Editing an antibody Fv against an IrrE N-terminal-like domain-containing protein

The target is an IrrE N-terminal-like domain-containing protein: MNTSSYKPRQITIGGQKYRIVYKKDLDDFGNLDVDKKIITIRENLNNKDRLDTLLHEAFHACLALSGLSYLIDDENKEEALVRAFDSLLLPVIKRELRKPYF

The starting binder, with VH and VL each numbered sequentially: VH: QVQLVQSGAEVKKPGASVKVSCKASGYTFTDYFMHWVRQAPGQGLEWMGEIFPGTGTTNYNEKFNTRVTMTRDTSTSTVYMELSSLRSEDTAVYYCVLDASDSDYYYERYWGQGTTVTVSS VL: DIQLTQSPSFLSASVGDRVTITCSASTSVDYLEWYQQKPGKAPKLLIYTTSNLQSGVPSRFSGSGSGTEFTLTISSLQPEDFATYYCHQESSNSATFGQGTKLEIK

A model of the two together, with the target as the first chain:
């Protein structure tokens, strides 16, 4: 029994509902269908990898909603940008959210 | 005009299986989640699971995970819910429910007419 | 699973009364829905995203709340409002319904 598991079924990004589905045999940790607003995440990820994957796909959604994906117009360049956020900004956000700002 | 038309009432014995169908029309079948919800006589509503018809991906309530299977046929715009190893407590009305919501400001839910499944010896 | 507990389970009220039904979640929930169900009918969505009124639902219905505590309010009860009311969440894990609140004529 995994009582500590948190598996969101949806999130809102820019006022738009993104549904989250979990798939056992997914080759990557996750993907985003921009047109259908579906985030797919590999079923058996631990909580950290699930969250990191969700935020990775959410950054792609932000780029799509803002029109920046269209301006970048290169899947590899977009992925490089999102991975930079994953490796540089996300750790800062996680550390600061553990502090009692609230 | 969104319509969800479910298959007819079923009477089953304990240990059998039941497969309820839900034929959808009036929207793009592959774009939206379909849920299954049941209601035992005199009882509340119980979510059983969901399917995304575009990919066939499912998410089941843990209570039913070993007994429920949801599938779809995109050529007929029909979803199916199969519940196996039936018990008397599975007697209920079973609903398909379309989730046509895609933002904080666009929420549409459409319910099928319900399918009564009776499990008795 | 996130448990939703409604209070009260049963409520008797008169036409014109102000009625409040509460829904408590076992853990924090981002969004909550409210449904109305009349005997022999499928449920009808009243409130989505905690406080948004569904199209065609009278303005006497309102929803509020956040975190683990949510309310449905009927400002002036009408004869057609006697029904069973359910709260519902689908934010995380499995979707769940509250046990229901039956609202009857006093």
């Amino acid at each position: 029994m995994n009582t500590s598991s948190y598996k969101p079924r949806q999130i809102t990004i820019g006022g738009q509902k993104y549904r989250i589905v979990y798939k056992k045999d997914l080759d990557d940790f996750g993907n985003l269908d921009v047109d259908k607003k579906i985030i797919t995440i590999r079923e058996n990820l631990n909580n950290k990898d699930r969250l990191d994957t969700l935020l990775h796909e959410a950054f792609h959604a932000c780029l799509a909603l803002s029109g920046l994906s269209y301006l970048i117009d290169d899947e590899n360049k977009e992925e490089a940008l999102v991975r930079a956020f994953d490796s540089l900004l996300l750790p800062v956000i996680k550390r600061e959210l553990r502090k009692p700002y609230f | 005009q969104v319509q969800l038309v479910q298959s007819g009432a079923e009477v089953k014995k304990p240990g059998a299986s039941v497969k309820v169908s839900c034929k959808a029309s009036g929207y793009t079948f592959t774009d939206y989640f379909m849920h299954w919800v049941r209601q035992a006589p005199g009882q509340g509503l119980e979510w059983m699971g969901e399917i995304f018809p575009g990919t066939g991906t499912t998410n089941y309530n843990e209570k039913f995970n070993t007994r429920v299977t949801m599938t779809r046929d995109t050529s007929t715009s029909t979803v199916y819910m199969e519940l196996s190893s039936l018990r008397s407590e599975d007697t209920a009305v079973y609903y398909c429910v379309l989730d046509a919501s895609d933002s904080d400001y666009y929420y549409e839910r459409y319910w099928g007419q319900g399918t009564t499944v009776t499990v008795s010896s | 699973d996130i448990q939703l507990t409604q209070s009260p389970s049963f409520l008797s009220a008169s036409v014109g009364d102000r009625v409040t039904i509460t829904c408590s979640a076992s853990t924090s929930v981002d969004y909550l829905e409210w449904y109305q169900q009349k005997p022999g009918k499928a449920p009808k969505l009243l409130i989505y995203t905690t406080s948004n009124l569904q199209s065609g639902v009278p303005s006497r219905f309102s929803g509020s709340g956040s975190g683990t505590e949510f309310t449905l309010t009927i400002s002036s009860l009408q004869p057609e409002d006697f029904a069973t009311y359910y709260c519902h969440q689908e934010s995380s894990n499995s979707a769940t319904f509250g046990q229901g609140t039956k609202l009857e004529i006093k």

Every structure and binding outcome here is a computed best guess, not a measurement.

Round 1. Problem: The backbone of VH Asp102 hydrogen-bonds to target Lys17 and Lys37. Could VH p.Asp102Glu cost the binder some of its grip? Solution: No, the predicted grip stays about the same, and the starting design remains the running best. Glutamate keeps only the bond to target Lys17, suggesting that the other matters little.

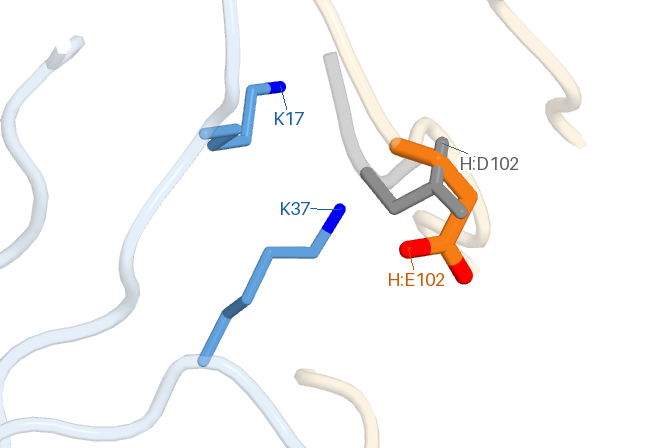
VH p.Asp102Glu beside target Lys17 and Lys37, with the old side chain gray, the new one orange and target residues blue. Only one of the repeated predictions is pictured each time, with dashes for its possible hydrogen bonds; the text counts only contacts that most of the models share.

Round 2. Problem: VL Glu90 forms a salt bridge with target Lys17, and its backbone and that of VL Ser91 hydrogen-bond to target Arg9. Assess whether VL p.Glu90Asp with VL p.Ser91Glu is likely to gain or lose affinity. Solution: A gain is predicted, and the pair joins the running best. Both backbone bonds persist, while VL Asp90 adds one to target Gln10 and moves its salt bridge to target Arg9. The shorter acid may suit that arginine, though neither edit is tested alone.

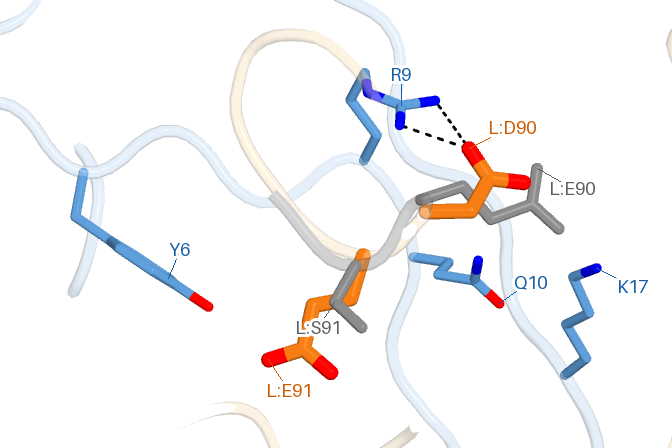
VL p.Glu90Asp and p.Ser91Glu with target Tyr6, Arg9, Gln10 and Lys17.

Round 3. Problem: VH His35 grazes target Arg9, and VH Glu50 forms salt bridges with target Arg9 and Arg19. Say plainly whether VH p.His35Tyr with VH p.Glu50Lys helps or harms binding. Solution: It harms predicted binding greatly and is dropped. No reliable binding arrangement emerges. Lysine probably repels the arginines that glutamate attracts, although the bulkier tyrosine may contribute.

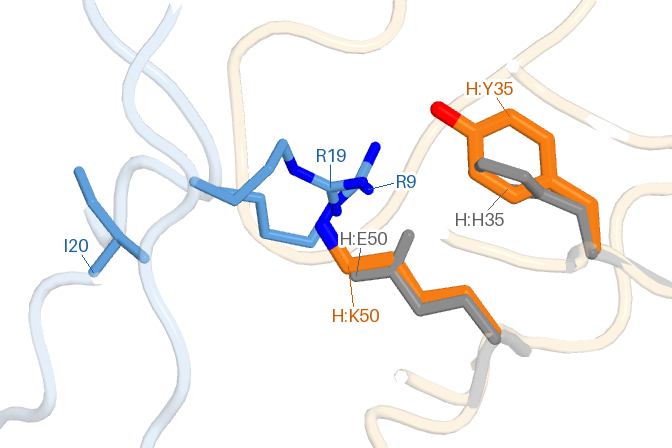
VH p.His35Tyr and p.Glu50Lys, overlaid on the earlier pose, near target Arg9, Arg19 and Ile20.

Round 4. Problem: VH Glu108 has no lasting contact with the target. Does the VH p.Glu108Ile variant bind more tightly than the running best? Solution: No; modelled binding is weaker, so glutamate stays. Isoleucine makes no lasting contact either. Elsewhere, VH Thr57 leaves target Val21, while contacts form with target Gln16, Lys17 and Lys36. These changes do not clearly explain the loss.

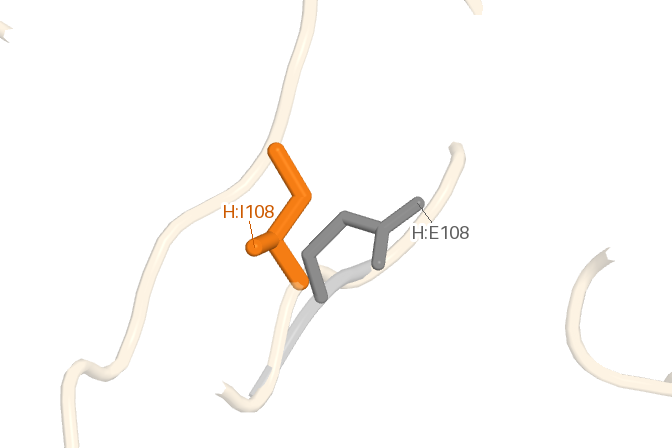
VH p.Glu108Ile, with the old binder overlaid on the new pose and no target residue close enough to draw.

Round 5. Problem: VH Asp104 shares a backbone hydrogen bond with target Gly15, and VL Ala95 lightly brushes target Arg9. Would VH p.Asp104Asn with VL p.Ala95Met strengthen the grip? Solution: No, the predicted grip weakens sharply, and neither edit is kept. The binder's placement becomes uncertain. Removing an acid near a basic surface, or crowding target Arg9 with methionine, could be responsible.

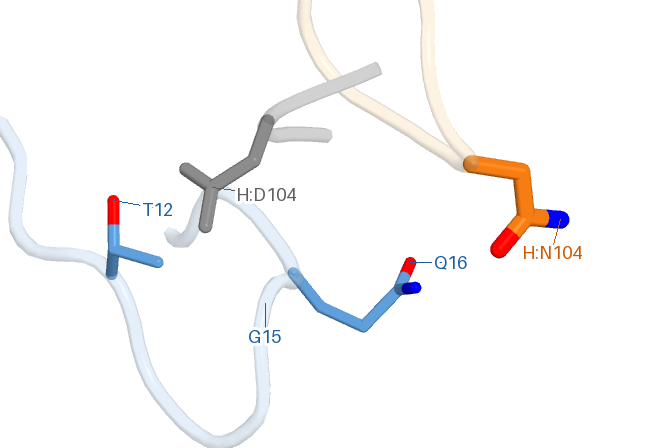
VH p.Asp104Asn, overlaid on the earlier pose, near target Thr12, Gly15 and Gln16.

Round 6. Problem: VH Thr57 rests against target Val21, and VL Ser94 just reaches target Arg9. In what direction, if any, would VH p.Thr57Gly with VL p.Ser94Thr move binding? Solution: Upward, by prediction, and both enter the running best. VL Thr94 still just reaches the arginine, and VH Gly57 skims target Val21, Tyr22 and Lys23. The binder shifts: the backbones of VH Thr55 and Thr58 bond to target Lys23 and Tyr22 respectively, and VH Phe33 meets target Ile38, while VL Asp90 releases target Gln10. Glycine plausibly lets its loop lie closer to the target strand, though this round does not separate the edits.

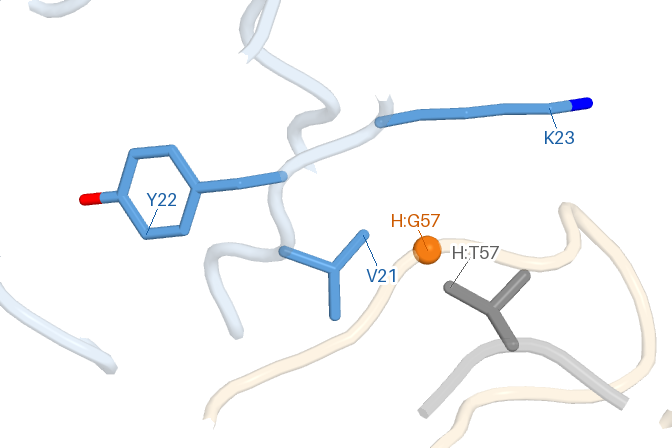
VH p.Thr57Gly beside target Val21, Tyr22 and Lys23.

Round 7. Problem: VH Gly57 skims the target strand from Val21 to Lys23. Could VH p.Gly57Ile cost the binder some grip? Solution: Yes, the computed grip loosens, so glycine stays. Isoleucine presses on target Val21, and the shifted binder trades the contacts gained in round 6 for bonds to target Lys17 and Lys37. A side chain here seems to hold the loop off the strand.

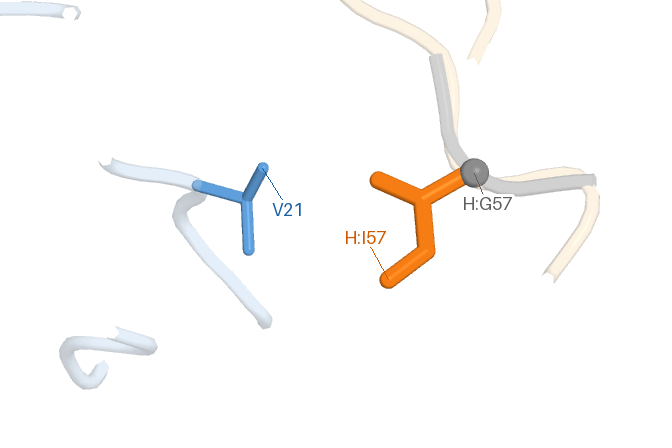
VH p.Gly57Ile near target Val21, with the old binder overlaid on the new pose.

Round 8. Problem: VH Glu50 pairs with target Arg9 and Arg19, while VH Gly57 lies lightly along target Val21 to Lys23. Assess whether VH p.Glu50Phe with VH p.Gly57Ala is likely to gain or lose affinity. Solution: A large loss is expected, and both are discarded. No dependable complex is modelled. Phenylalanine cannot form the salt bridges, and alanine may obstruct the loop, so either could be at fault.

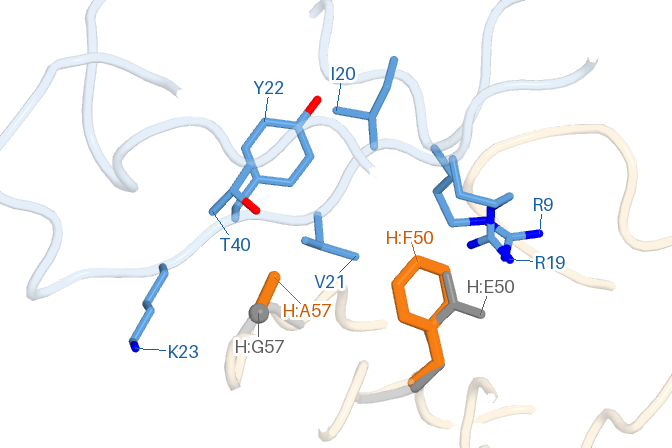
VH p.Glu50Phe and p.Gly57Ala, overlaid on the earlier pose, near target Arg9 and Arg19 through Lys23.

Round 9. Problem: VH Phe33 lies against target Arg19, Val21 and Ile38. Say plainly whether VH p.Phe33Arg helps or harms binding. Solution: It severely harms predicted binding and is rejected. The binder finds no convincing position. Arginine presumably fits the hydrophobic patch poorly and brings a like charge close to target Arg19.

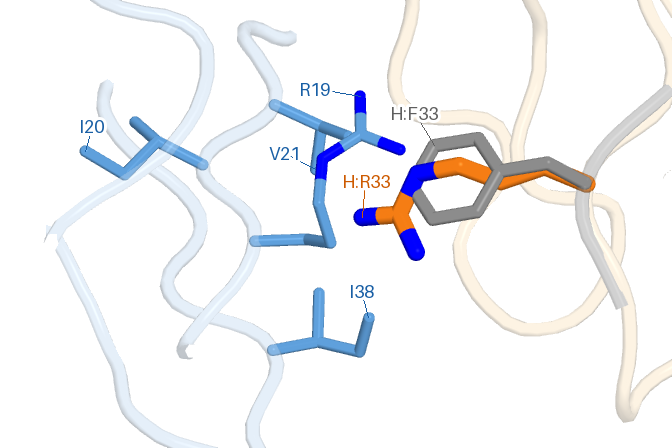
VH p.Phe33Arg, overlaid on the earlier pose, near target Arg19, Val21 and Ile38.

Round 10. Problem: VH Thr30 grazes target Lys36, as VH Gly57 does target Val21 to Lys23. Does the variant with VH p.Thr30Leu and VH p.Gly57Arg bind more tightly than the running best? Solution: No; computed binding is far weaker, and neither edit stays. The binding geometry is unresolved. Arginine may crowd the strand and repel target Lys23, but leucine's share is unknown.

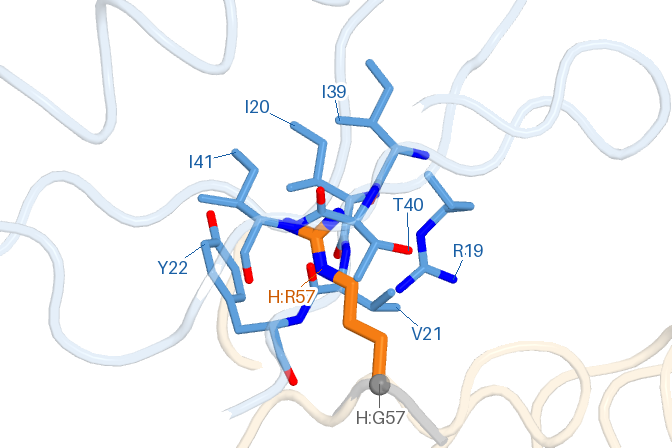
VH p.Gly57Arg, overlaid on the earlier pose, near target Arg19 through Tyr22 and Ile39 through Ile41.

Round 11. Problem: VH Gly57 makes only faint contact with target Val21 to Lys23. Would VH p.Gly57Ala alone strengthen the grip? Solution: No, it greatly weakens the predicted grip, and glycine remains. Alanine rests on target Val21, the binder shifts, and the round 6 contacts with target Tyr22, Lys23 and Ile38 vanish. Even a methyl group seems too much. Unlike isoleucine, alanine brings no compensating bonds, which may explain its larger loss.

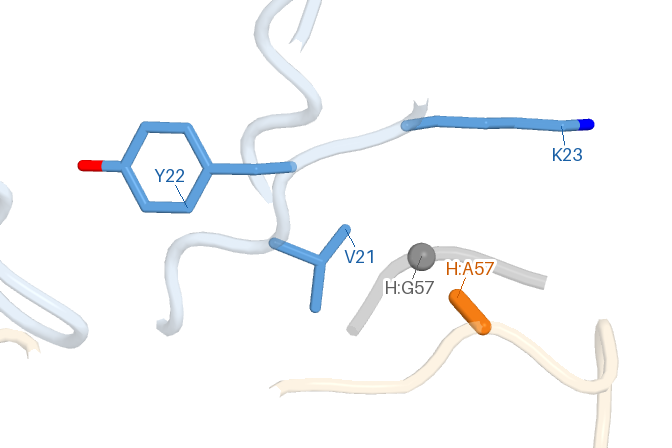
VH p.Gly57Ala beside target Val21, Tyr22 and Lys23.

Round 12. Problem: VH Phe52 sits against target Lys36 and Ile38, and the VL Ser92 backbone bonds to target Arg9. In what direction, if any, would VH p.Phe52Leu with VL p.Ser92Gln move binding? Solution: Steeply downward in the prediction, so the pair is dropped. Glutamine preserves the backbone bond, while leucine reaches only target Ile38. Losing the broad aromatic face is a plausible cause, though glutamine cannot be ruled out.

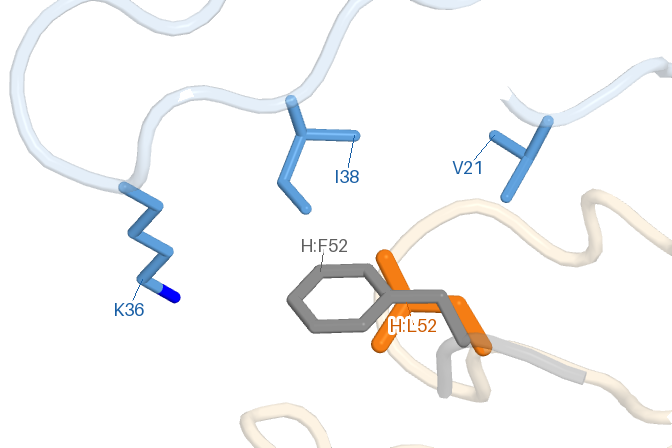
VH p.Phe52Leu with target Val21, Lys36 and Ile38.

Round 13. Problem: VH Phe52 again covers target Lys36 and Ile38, and VL Ser92 bonds to target Arg9. Could VH p.Phe52Thr with VL p.Ser92Gly cost some grip? Solution: Yes, the modelled grip loosens drastically, and the running best stands. No trustworthy placement results. Threonine is probably too small to replace the ring, and glycine may make the VL loop too flexible.

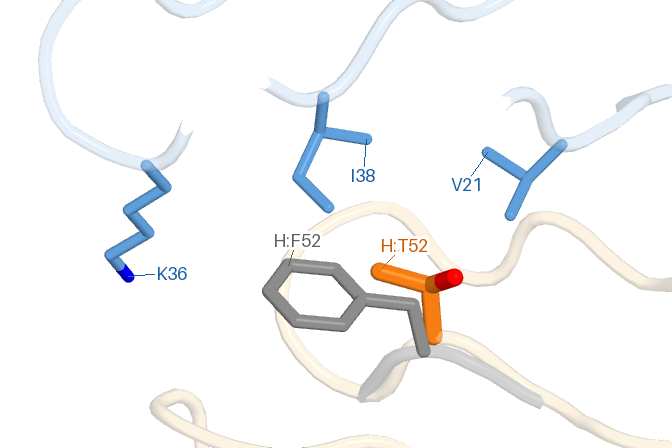
VH p.Phe52Thr, overlaid on the earlier pose, near target Val21, Lys36 and Ile38.

Round 14. Problem: VH Phe33 nestles against target Arg19, Val21 and Ile38. Assess whether VH p.Phe33Gln is likely to gain or lose affinity. Solution: It is predicted to lose a great deal and is set aside. Glutamine merely brushes target Arg9. The binder shifts, losing the salt bridge from VH Glu50 to target Arg19 and bonds to target Gln10 and Lys23. A flexible polar side chain apparently cannot replace the ring's packing.

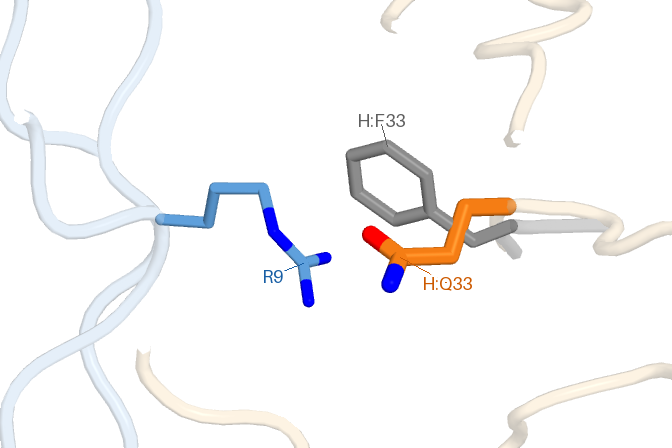
VH p.Phe33Gln near target Arg9, with the old binder overlaid on the new pose.

Round 15. Problem: The VH Phe33 ring contacts target Arg19, Val21 and Ile38. Say plainly whether VH p.Phe33Tyr helps or harms binding. Solution: It harms computed binding greatly, so phenylalanine stays. Tyrosine leans on target Arg9 and Val21 and bonds to the target Ile20 backbone, but leaves target Arg19 and Ile38. Target Arg19 switches its salt bridge from VH Glu50 to VH Asp99. Accommodating the hydroxyl probably draws the ring away from its better position.

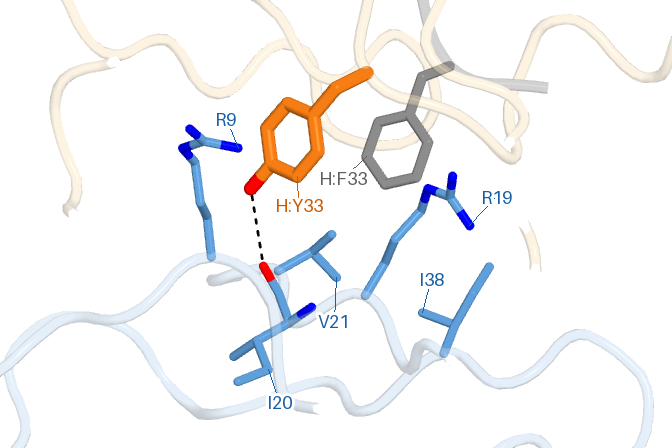
VH p.Phe33Tyr with target Arg9, Arg19, Ile20, Val21 and Ile38.

Round 16. Problem: The VH Thr55 backbone hydrogen-bonds to target Lys23. Does the VH p.Thr55Val variant bind more tightly than the running best? Solution: Yes, it is predicted to bind more tightly and becomes the running best. Valine keeps the same bond, so the contacts do not explain the gain. Replacing a hydroxyl with a methyl may make this position easier to bury.

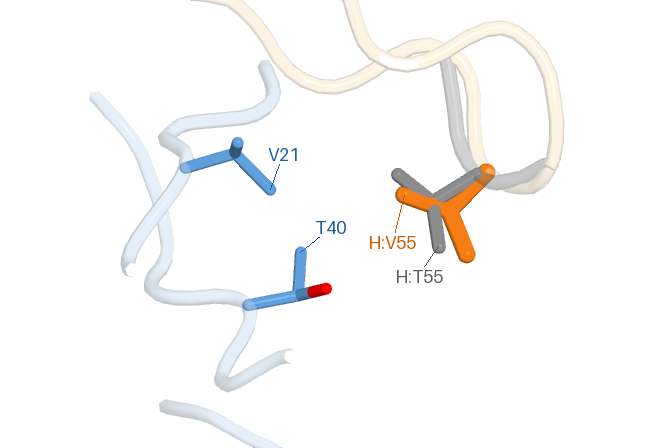
VH p.Thr55Val beside target Val21 and Thr40.

Round 17. Problem: VH Gly57 skims target Val21 to Lys23, while VH Asn59 rests on target Arg9 and Tyr22 and bonds to the target Ile20 backbone. Would VH p.Gly57Val with VH p.Asn59Met strengthen the grip? Solution: No, the predicted grip is far weaker, and neither is kept. Valine meets target Val21, and methionine contacts target Lys7, Arg9 and Tyr22 but lacks asparagine's hydrogen bond. The shifted binder gains salt bridges to target Lys17 and Arg19 and contact with target Thr12, yet forfeits the round 6 gains. This resembles other replacements of the glycine, although methionine may add to the loss.

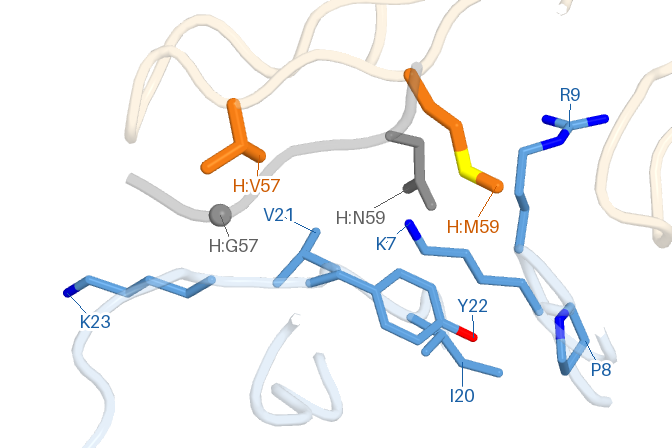
VH p.Gly57Val and p.Asn59Met with target Lys7 through Arg9 and Ile20 through Lys23.

The overall best design comes from round 16 and is predicted to bind far better than the start. It carries VH p.Thr55Val and p.Thr57Gly, with VL p.Glu90Asp, p.Ser91Glu and p.Ser94Thr: VH: QVQLVQSGAEVKKPGASVKVSCKASGYTFTDYFMHWVRQAPGQGLEWMGEIFPGVGGTNYNEKFNTRVTMTRDTSTSTVYMELSSLRSEDTAVYYCVLDASDSDYYYERYWGQGTTVTVSS VL: DIQLTQSPSFLSASVGDRVTITCSASTSVDYLEWYQQKPGKAPKLLIYTTSNLQSGVPSRFSGSGSGTEFTLTISSLQPEDFATYYCHQDESNTATFGQGTKLEIK

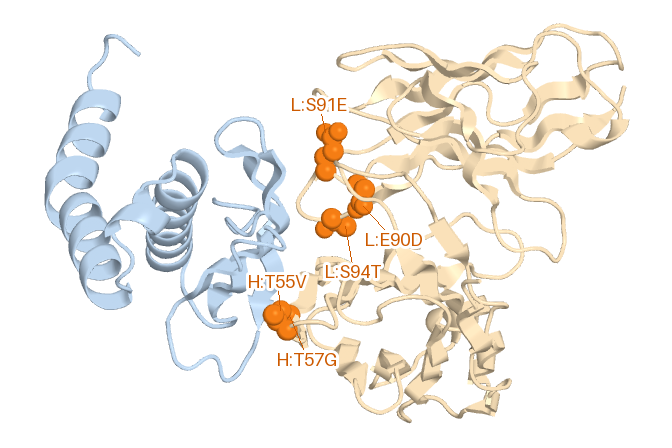
The whole final complex, with the target pale blue, the binder pale orange and side chains that differ from the start as orange spheres.

The predictions favor acids facing this target's basic residues: VH Glu50 at target Arg9 and Arg19, VL Asp90 at target Arg9, and VH Asp31, which is never edited, at target Lys36. The backbones of VL Asp90, Ser92 and Asn93 also hold target Arg9. The hydrophobic patch around target Val21 and Ile38 favors phenylalanine at VH position 33 and, judging from paired edits, at VH position 52.

Along the target strand from Ile20 to Lys23, the predictions favor glycine at VH position 57, which appears to let VH Val55, Thr58 and Asn59 form their hydrogen bonds, and valine over threonine at VH position 55. They argue against a side chain at VH position 57, added polarity at VH position 33, and probably any loss of the acid at VH position 50 or the ring at VH position 52. In these rounds, new salt bridges elsewhere do not make up for losing the close fit against the strand.